The site on the Xanthomonadaceae DNA repair protein RadC posed a problem of mixed chemistry. Its helices presented a small hydrophobic patch of proline, valine, alanine and leucine, bordered by charged and polar side chains. A binder had to cover that patch while compensating any polar groups it took out of water.

Target sequence: MDKNPPEHLSLYVRSKTRRYKVASGDEIVEAARAVVGQRMSRGAPFTDPKTAKDFFRDKLSGLQREVFAAAFLDSRHRLIEYAELFQGTIDGAEVHPREVVRQAIQTNCAAIIIGHNHPSGSVEPSAADRAVTAQLKQALSLVDVRLLDHIIVGGHQTTALAERGWV

Starting minibinder, 66 residues: MTEEEFQRGRRLDKAGLLEAFRRVDAGEIDDDERMAIVARLAKANRKLHRAAGRTDLDADIPDDDQ

Computed backbone of the complex, before any changes:
């Protein structure tokens, strides 16, 4: 059963001439379906590095502390869930491989992309970033989850470790 | 190798990973020991996939185990 329409028909839509008119019942249903579709849409598959970079930039750009996050993906590389898993002080974030693995199991994902930001604006991967990537890749392989990439966000810029062969 | 043998090996590798995490939480091992255990399990899992003739999901696993 659909959600009931609004109790009154005074909702308005903007026409091509930029005037408002009373929305028809069909227009209300159509708008509601678009909103539901947008909320349930998994978006484009994460098969293109640009898609992953844009996604993590949107999520992590502008944050004042380091945040480590993961996009959990199905077998077609479509988003199941996004989670911000760890926060650091201004000195850095602490990543716990067990929690990443636990979340991967809970979502029943086939693949993940991880990401974090550098509040400094730098996108250069640290030795610690590379080490945690290698550790997670090993742990996730044991539960049949592919680590596809690690995205670093610095300001409006991004770097993908996979493009450097570090995943 | 049979499919049943392959799947049993995978279950053992997953169980080993979860046990390593439990032991860290219990204070029985430290993070360095946990990392060493996981690395050995990953190496065993790669060998399991090769023995089964399975497509490797990740060809970039370090070669020092091979």
């Amino acid at each position: 059963m659909d959600k009931n329409p609004p109790e009154h028909l005074s909702l308005y839509v903007r026409s091509k001439t930029r005037r408002y008119k009373v929305a028809s019942g069909d227009e209300i249903v159509e708008a509601a379906r678009a909103v539901v579709g947008q909320r349930m849409s998994r978006g484009a598959p994460f098969t293109d590095p640009k898609t992953a970079k844009d996604f993590f930039r949107d999520k992590l750009s502008g944050l004042q502390r380091e945040v480590f996050a993961a996009a959990f993906l199905d077998s077609r590389h479509r988003l199941i869930e996004y989670a911000e898993l760890f926060q650091g002080t201004i000195d850095g974030a602490e990543v716990h491989p067990r929690e990443v693995v636990r979340q991967a199991i809970q979502t029943n994902c086939a693949a993940i992309i991880i990401g974090h930001n550098h509040p400094s604006g730098s996108v250069e991967p640290s030795a610690a970033d590379r080490a945690v990537t290698a550790q997670l890749k090993q742990a996730l392989s044991l539960v049949d989850v592919r680590l596809l990439d690690h995205i670093i966000v610095g300001g409006h810029q991004t770097t993908a470790l996979a493009e450097r062969g570090w995943v | 190798m049979t499919e049943e043998e392959f799947q049993r090996g995978r279950r053992l590798d997953k169980a080993g990973l979860l046990e390593a995490f439990r032991r860290v939480d219990a204070g029985e091992i430290d993070d360095d020991e946990r990392m060493a255990i996981v690395a050995r399990l990953a190496k065993a899992n790669r060998k399991l996939h090769r023995a089964a003739g399975r497509t490797d999901l990740d060809a970039d696993i370090p070669d020092d185990d091979q």

All structures and effects on binding were computed, not measured. Each variant carried mutations in the binder and was compared with the working design, the best one up to that point.

## Variant 1: N45E/D58F

Asn45, in binder helix 2, lay against target Leu142, while Asp58, in the following loop, formed a salt bridge with target Lys137. Mutating both was computed to be unfavorable, and the variant could not be placed reliably. Losing the bridge or putting a charge beside leucine may have hurt, but the effects could not be separated.

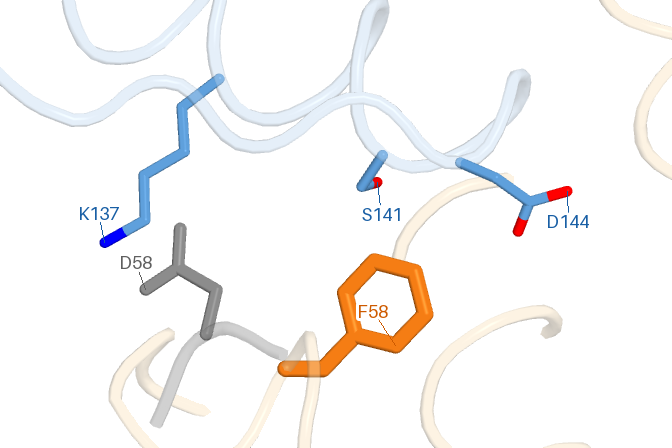
D58F near target Lys137, Ser141 and Asp144, with the old side chain gray, the new one orange and target residues blue. Each close-up shows one of several predicted models, with close polar atoms joined by dashes; the discussion ignores those that don't recur across predictions.

## Variant 2: L57D

Loop residue Leu57 rested on target Arg146 and shared a backbone hydrogen bond with it. Aspartate was expected to reduce affinity. No dependable pose emerged, but nonpolar contact here may have been worth more than a possible charge pair.

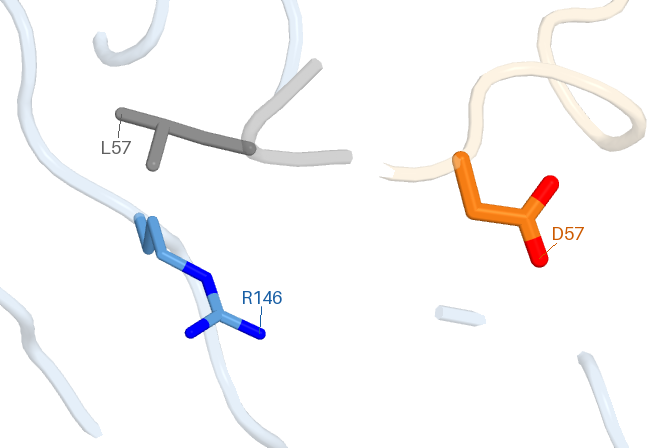
L57D beside target Arg146.

## Variant 3: D25Y

Asp25, in helix 1, lay against target Arg98 in a salt bridge. Tyrosine was computed to be unfavorable and left the binding mode uncertain. A neutral ring probably could not replace the carboxylate's attraction to arginine.

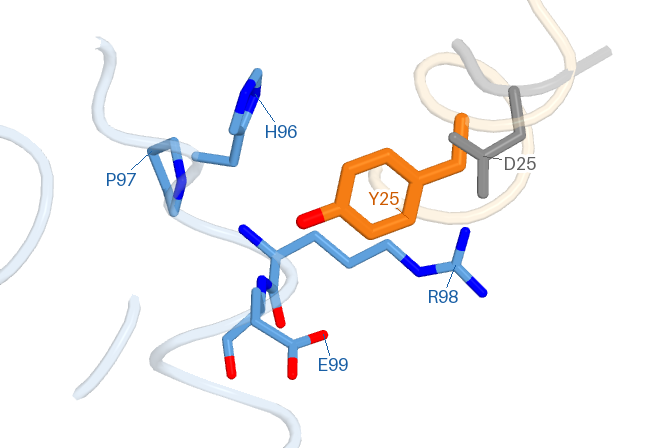
D25Y with target His96, Pro97, Arg98 and Glu99.

## Variant 4: L41G/I61V

Leu41 in helix 2 covered target Leu142, whereas loop residue Ile61 only grazed target Lys137. The pair was expected to reduce affinity, and gave no convincing complex. Glycine removes packing and tends to destabilize helices, a plausible cause, although neither mutation was tested alone.

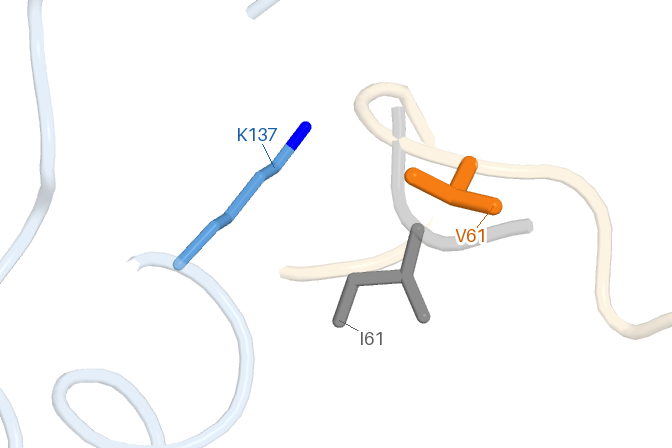
I61V next to target Lys137.

## Variant 5: D60Y

Loop residue Asp60 shared a backbone hydrogen bond with target Lys137. Tyrosine was expected to enhance affinity and entered the working design. In a shifted pose, it met target Thr47, Asp48, Pro49, Ile113, Leu148 and Asp149, hydrogen bonding to the last, while binder Arg10 added packing against target Asp144. The ring's reach onto new surface probably helped.

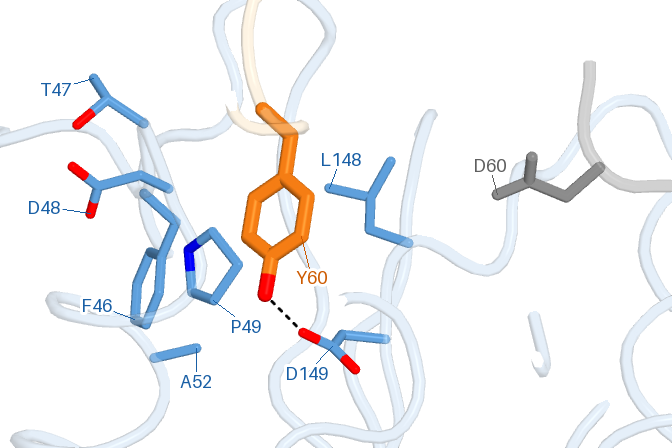
D60Y among target Thr47, Asp48, Pro49, Leu148 and Asp149.

## Variant 6: D56A

In this pose, loop residue Asp56 leaned on target Arg146 and paired with its charge. Alanine was computed to be strongly unfavorable, with no reliable placement. The salt bridge may have anchored the loop in that arrangement.

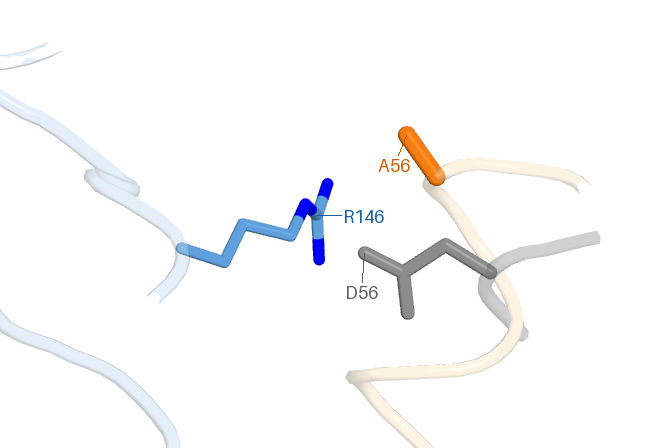
D56A beside target Arg146.

## Variant 7: V38M/H49N

In helix 2, Val38 sat on target Gln138 and Ala139, and His49 brushed target Asp144. Together the mutations were expected to reduce affinity sharply. Methionine may have crowded a snug contact, but without a trustworthy pose or single mutants the cause remained open.

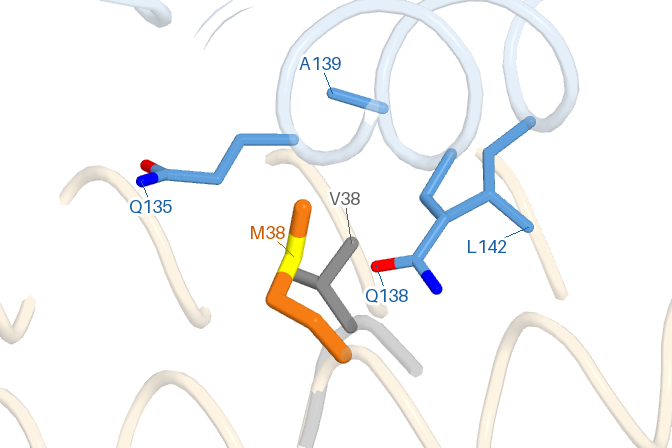
V38M with target Gln135, Gln138, Ala139 and Leu142.

## Variant 8: R34I/Y60Q

Arg34 in helix 2 hydrogen bonded to target Gln135, and Tyr60 occupied the surface around target Pro49 and Asp149. Replacing both was computed to be highly unfavorable and left the pose unresolved. Loss of the ring's packing was a reasonable suspect, though R34I could also have contributed.

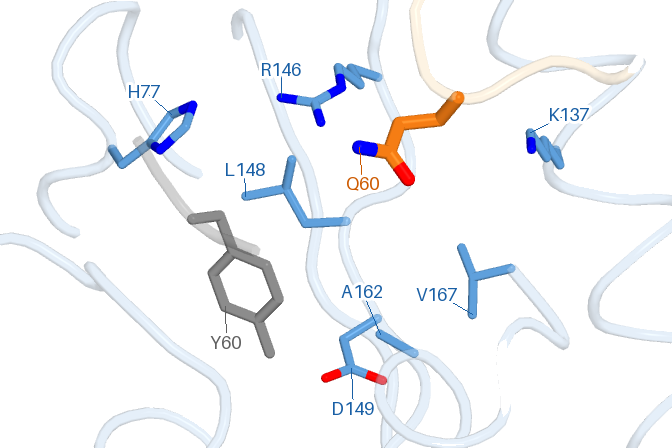
Y60Q near target Lys137, Arg146, Leu148 and Asp149.

## Variant 9: L17N

From helix 1, Leu17 reached target Val101, Ala139 and Leu142. Asparagine was expected to reduce affinity greatly. No secure pose was found; an amide would presumably shed water on this nonpolar patch without gaining hydrogen bonds in return.

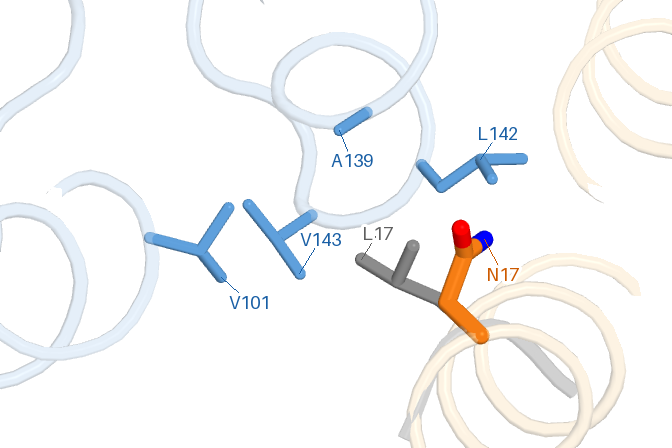
L17N facing target Val101, Ala139, Leu142 and Val143.

## Variant 10: M35W

Met35 in helix 2 touched target Gln135. Tryptophan was computed to be favorable and was kept. The indole retained that contact and added target Pro97 and Ala139. Broader hydrophobic coverage apparently outweighed the loss of binder Arg34's hydrogen bond to Gln135.

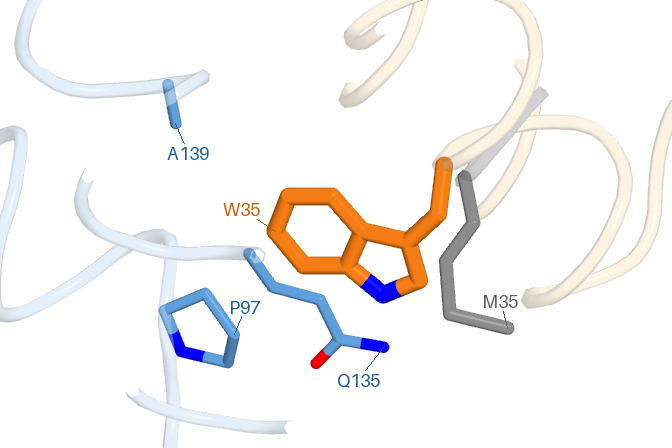
M35W with target Pro97, Gln135 and Ala139.

## Variant 11: N45R

Binder Asn45 still rested against target Leu142. Arginine was expected to reduce affinity substantially, and yielded no credible pose. As with the glutamate in variant 1, a longer, charged side chain may have fitted poorly beside the leucine.

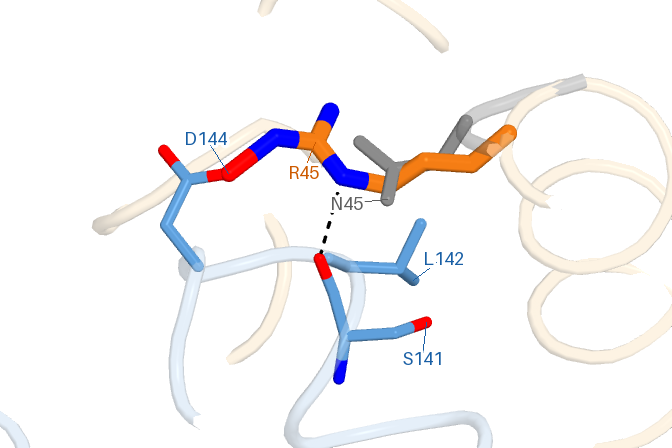
N45R near target Ser141, Leu142 and Asp144.

## Variant 12: R34F

Binder Arg34 now had no consistent partner on the target. Phenylalanine, expected to enhance affinity, joined the working design. It lay against target Arg98, whose long side chain and flat guanidinium can suit an aromatic ring.

The pose shifted as well. Binder Asp25 switched its salt bridge from target Arg98 to Arg102, binder Phe21 traded target Pro97 for Arg102, binder Val24 reached Arg98, and binder Leu17 left target Ala139. The benefit may have reflected this whole rearrangement.

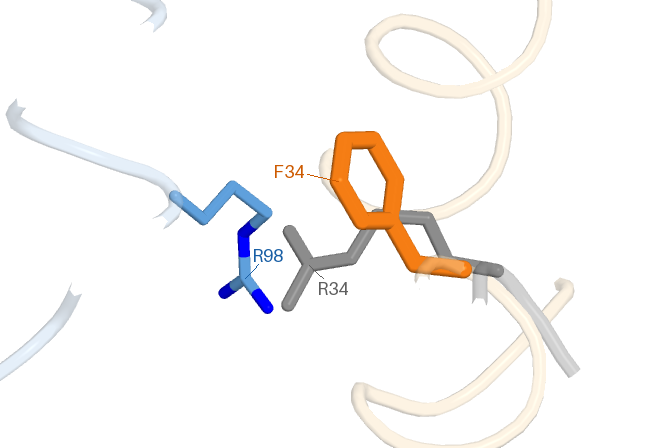
R34F beside target Arg98.

## Variant 13: F34V

Binder Phe34, lying on target Arg98, was next replaced by valine. This was computed to be strongly unfavorable. Valine scarcely reached Arg98, and binder Arg10 lost its bridge to target Asp144. New contacts from binder Arg10 and Lys14 to target Asn108 and Gln106, respectively, apparently did not compensate. Hydrophobicity without the ring's reach seemed insufficient.

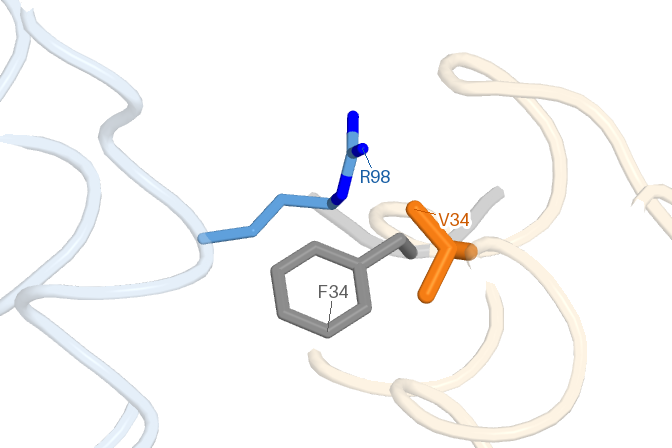
F34V beside target Arg98.

## Variant 14: D13L/Y60D

Asp13 in helix 1 lay against target Leu142, while Tyr60 had left its earlier site and merely skimmed target Gln138. The combination was computed to be favorable and was carried forward. The pose moved again, with Leu13 only brushing Leu142 and the restored Asp60 grazing target Arg146. These faint contacts did not explain the gain, though tyrosine by then had little packing to lose.

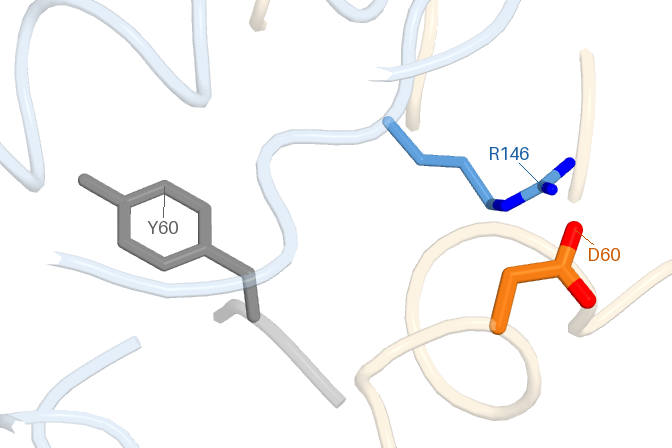
Y60D near target Arg146.

## Variant 15: R10K

Arg10 in helix 1 formed a salt bridge with target Asp144 and hydrogen bonds to the target backbone at Ser141 and Leu142. Lysine was expected to leave affinity about unchanged, so arginine stayed. Lys10 kept the bridge and the Ser141 bond, and binder Asn45 gained its own bond to Ser141. Positive charge seemed to be the main requirement.

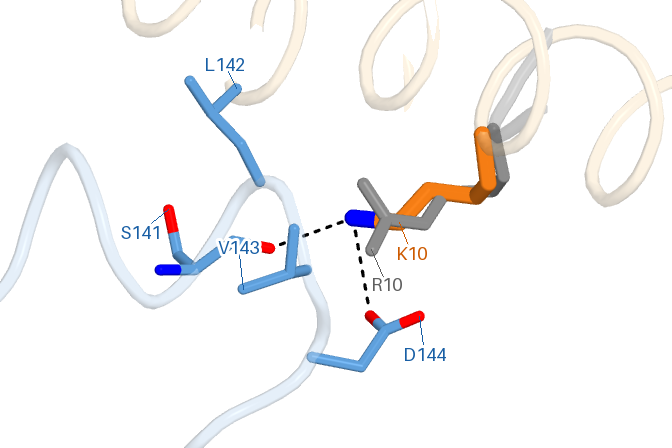
R10K with target Ser141, Leu142, Val143 and Asp144.

## Variant 16: D56A

By this stage, binder Asp56 made no persistent target contact. Alanine was expected to enhance affinity and was adopted. It hardly touched target Ser141, but binder Asn45 and Leu57 both engaged that serine as Arg10 released it, and binder Lys14 exchanged packing on target Val143 for a salt bridge to Asp144. Unlike in variant 6, the mutation sacrificed no bridge, and removing an idle charge may have let the loop settle.

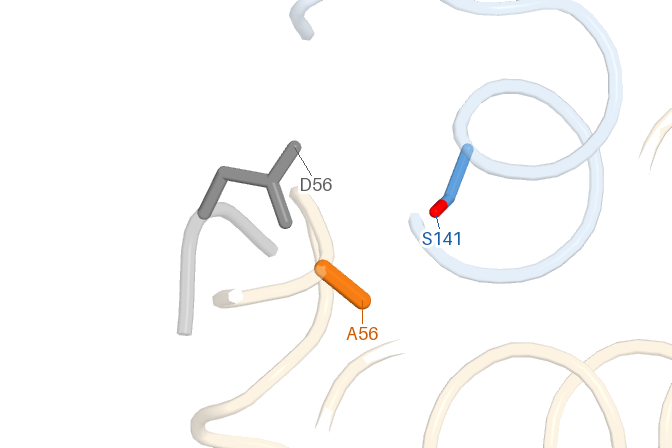
D56A next to target Ser141.

## Variant 17: F21Y

Phe21 in helix 1 nestled against target Arg98, Val101 and Arg102. Tyrosine was computed to be roughly neutral and was not retained. It preserved the packing and hydrogen bonded to the backbone of both arginines, while binder Asn45 lost its bond to target Ser141. That loss and the cost of desolvating the hydroxyl may have cancelled the gain.

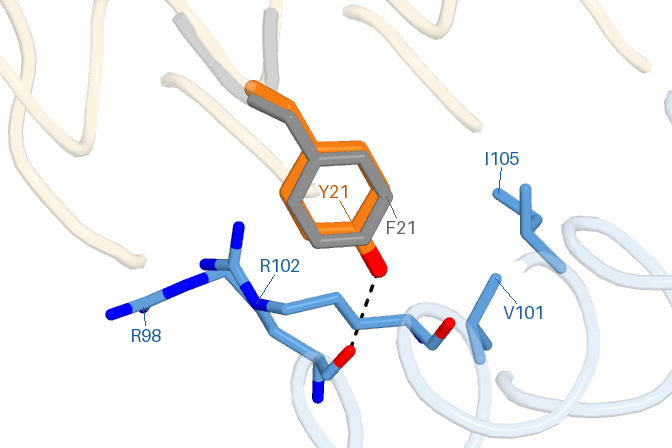
F21Y among target Arg98, Val101, Arg102 and Ile105.

## What the predictions favored

The best design was variant 16, which differed from the start by D13L/R34F/M35W/D56A. It was computed to be far more favorable than the start, with a confidently modelled interface.

Final sequence: MTEEEFQRGRRLLKAGLLEAFRRVDAGEIDDDEFWAIVARLAKANRKLHRAAGRTALDADIPDDDQ

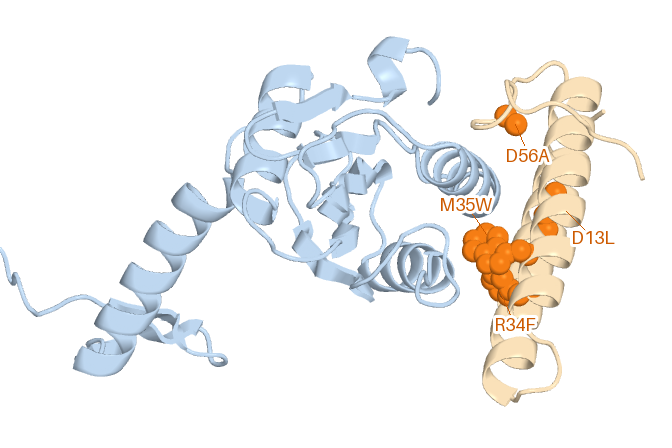
The final complex, with the target pale blue, the binder pale orange and side chains that differ from the start as orange spheres.

The predictions favored a nonpolar center, with binder Leu17 and Leu41 on target Leu142 and a compact Val38 on target Ala139. Beside it they favored aromatic rings at binder positions 21, 34 and 35, which together covered target Pro97, Arg98, Val101 and Arg102.

Around the rim, they favored complementary charges: binder Arg10 (or lysine) and Lys14 against target Asp144, and binder Asp25, Asp31 and Asp60 against target Arg102, Arg98 and Lys137, respectively. In the binder, the small, polar Asn45 suited target Ser141 and Leu142, and the loop lay along the target through Leu57, Asp58 and Ile61.

The changes to avoid were polar replacements for Leu17 or Leu57, a small side chain at 34, a long charged one at 45, and removal of aspartates engaged in salt bridges. Preferences at 56 and 60 appeared to depend on the pose, so a residue's contacts were worth rechecking whenever the binder moved.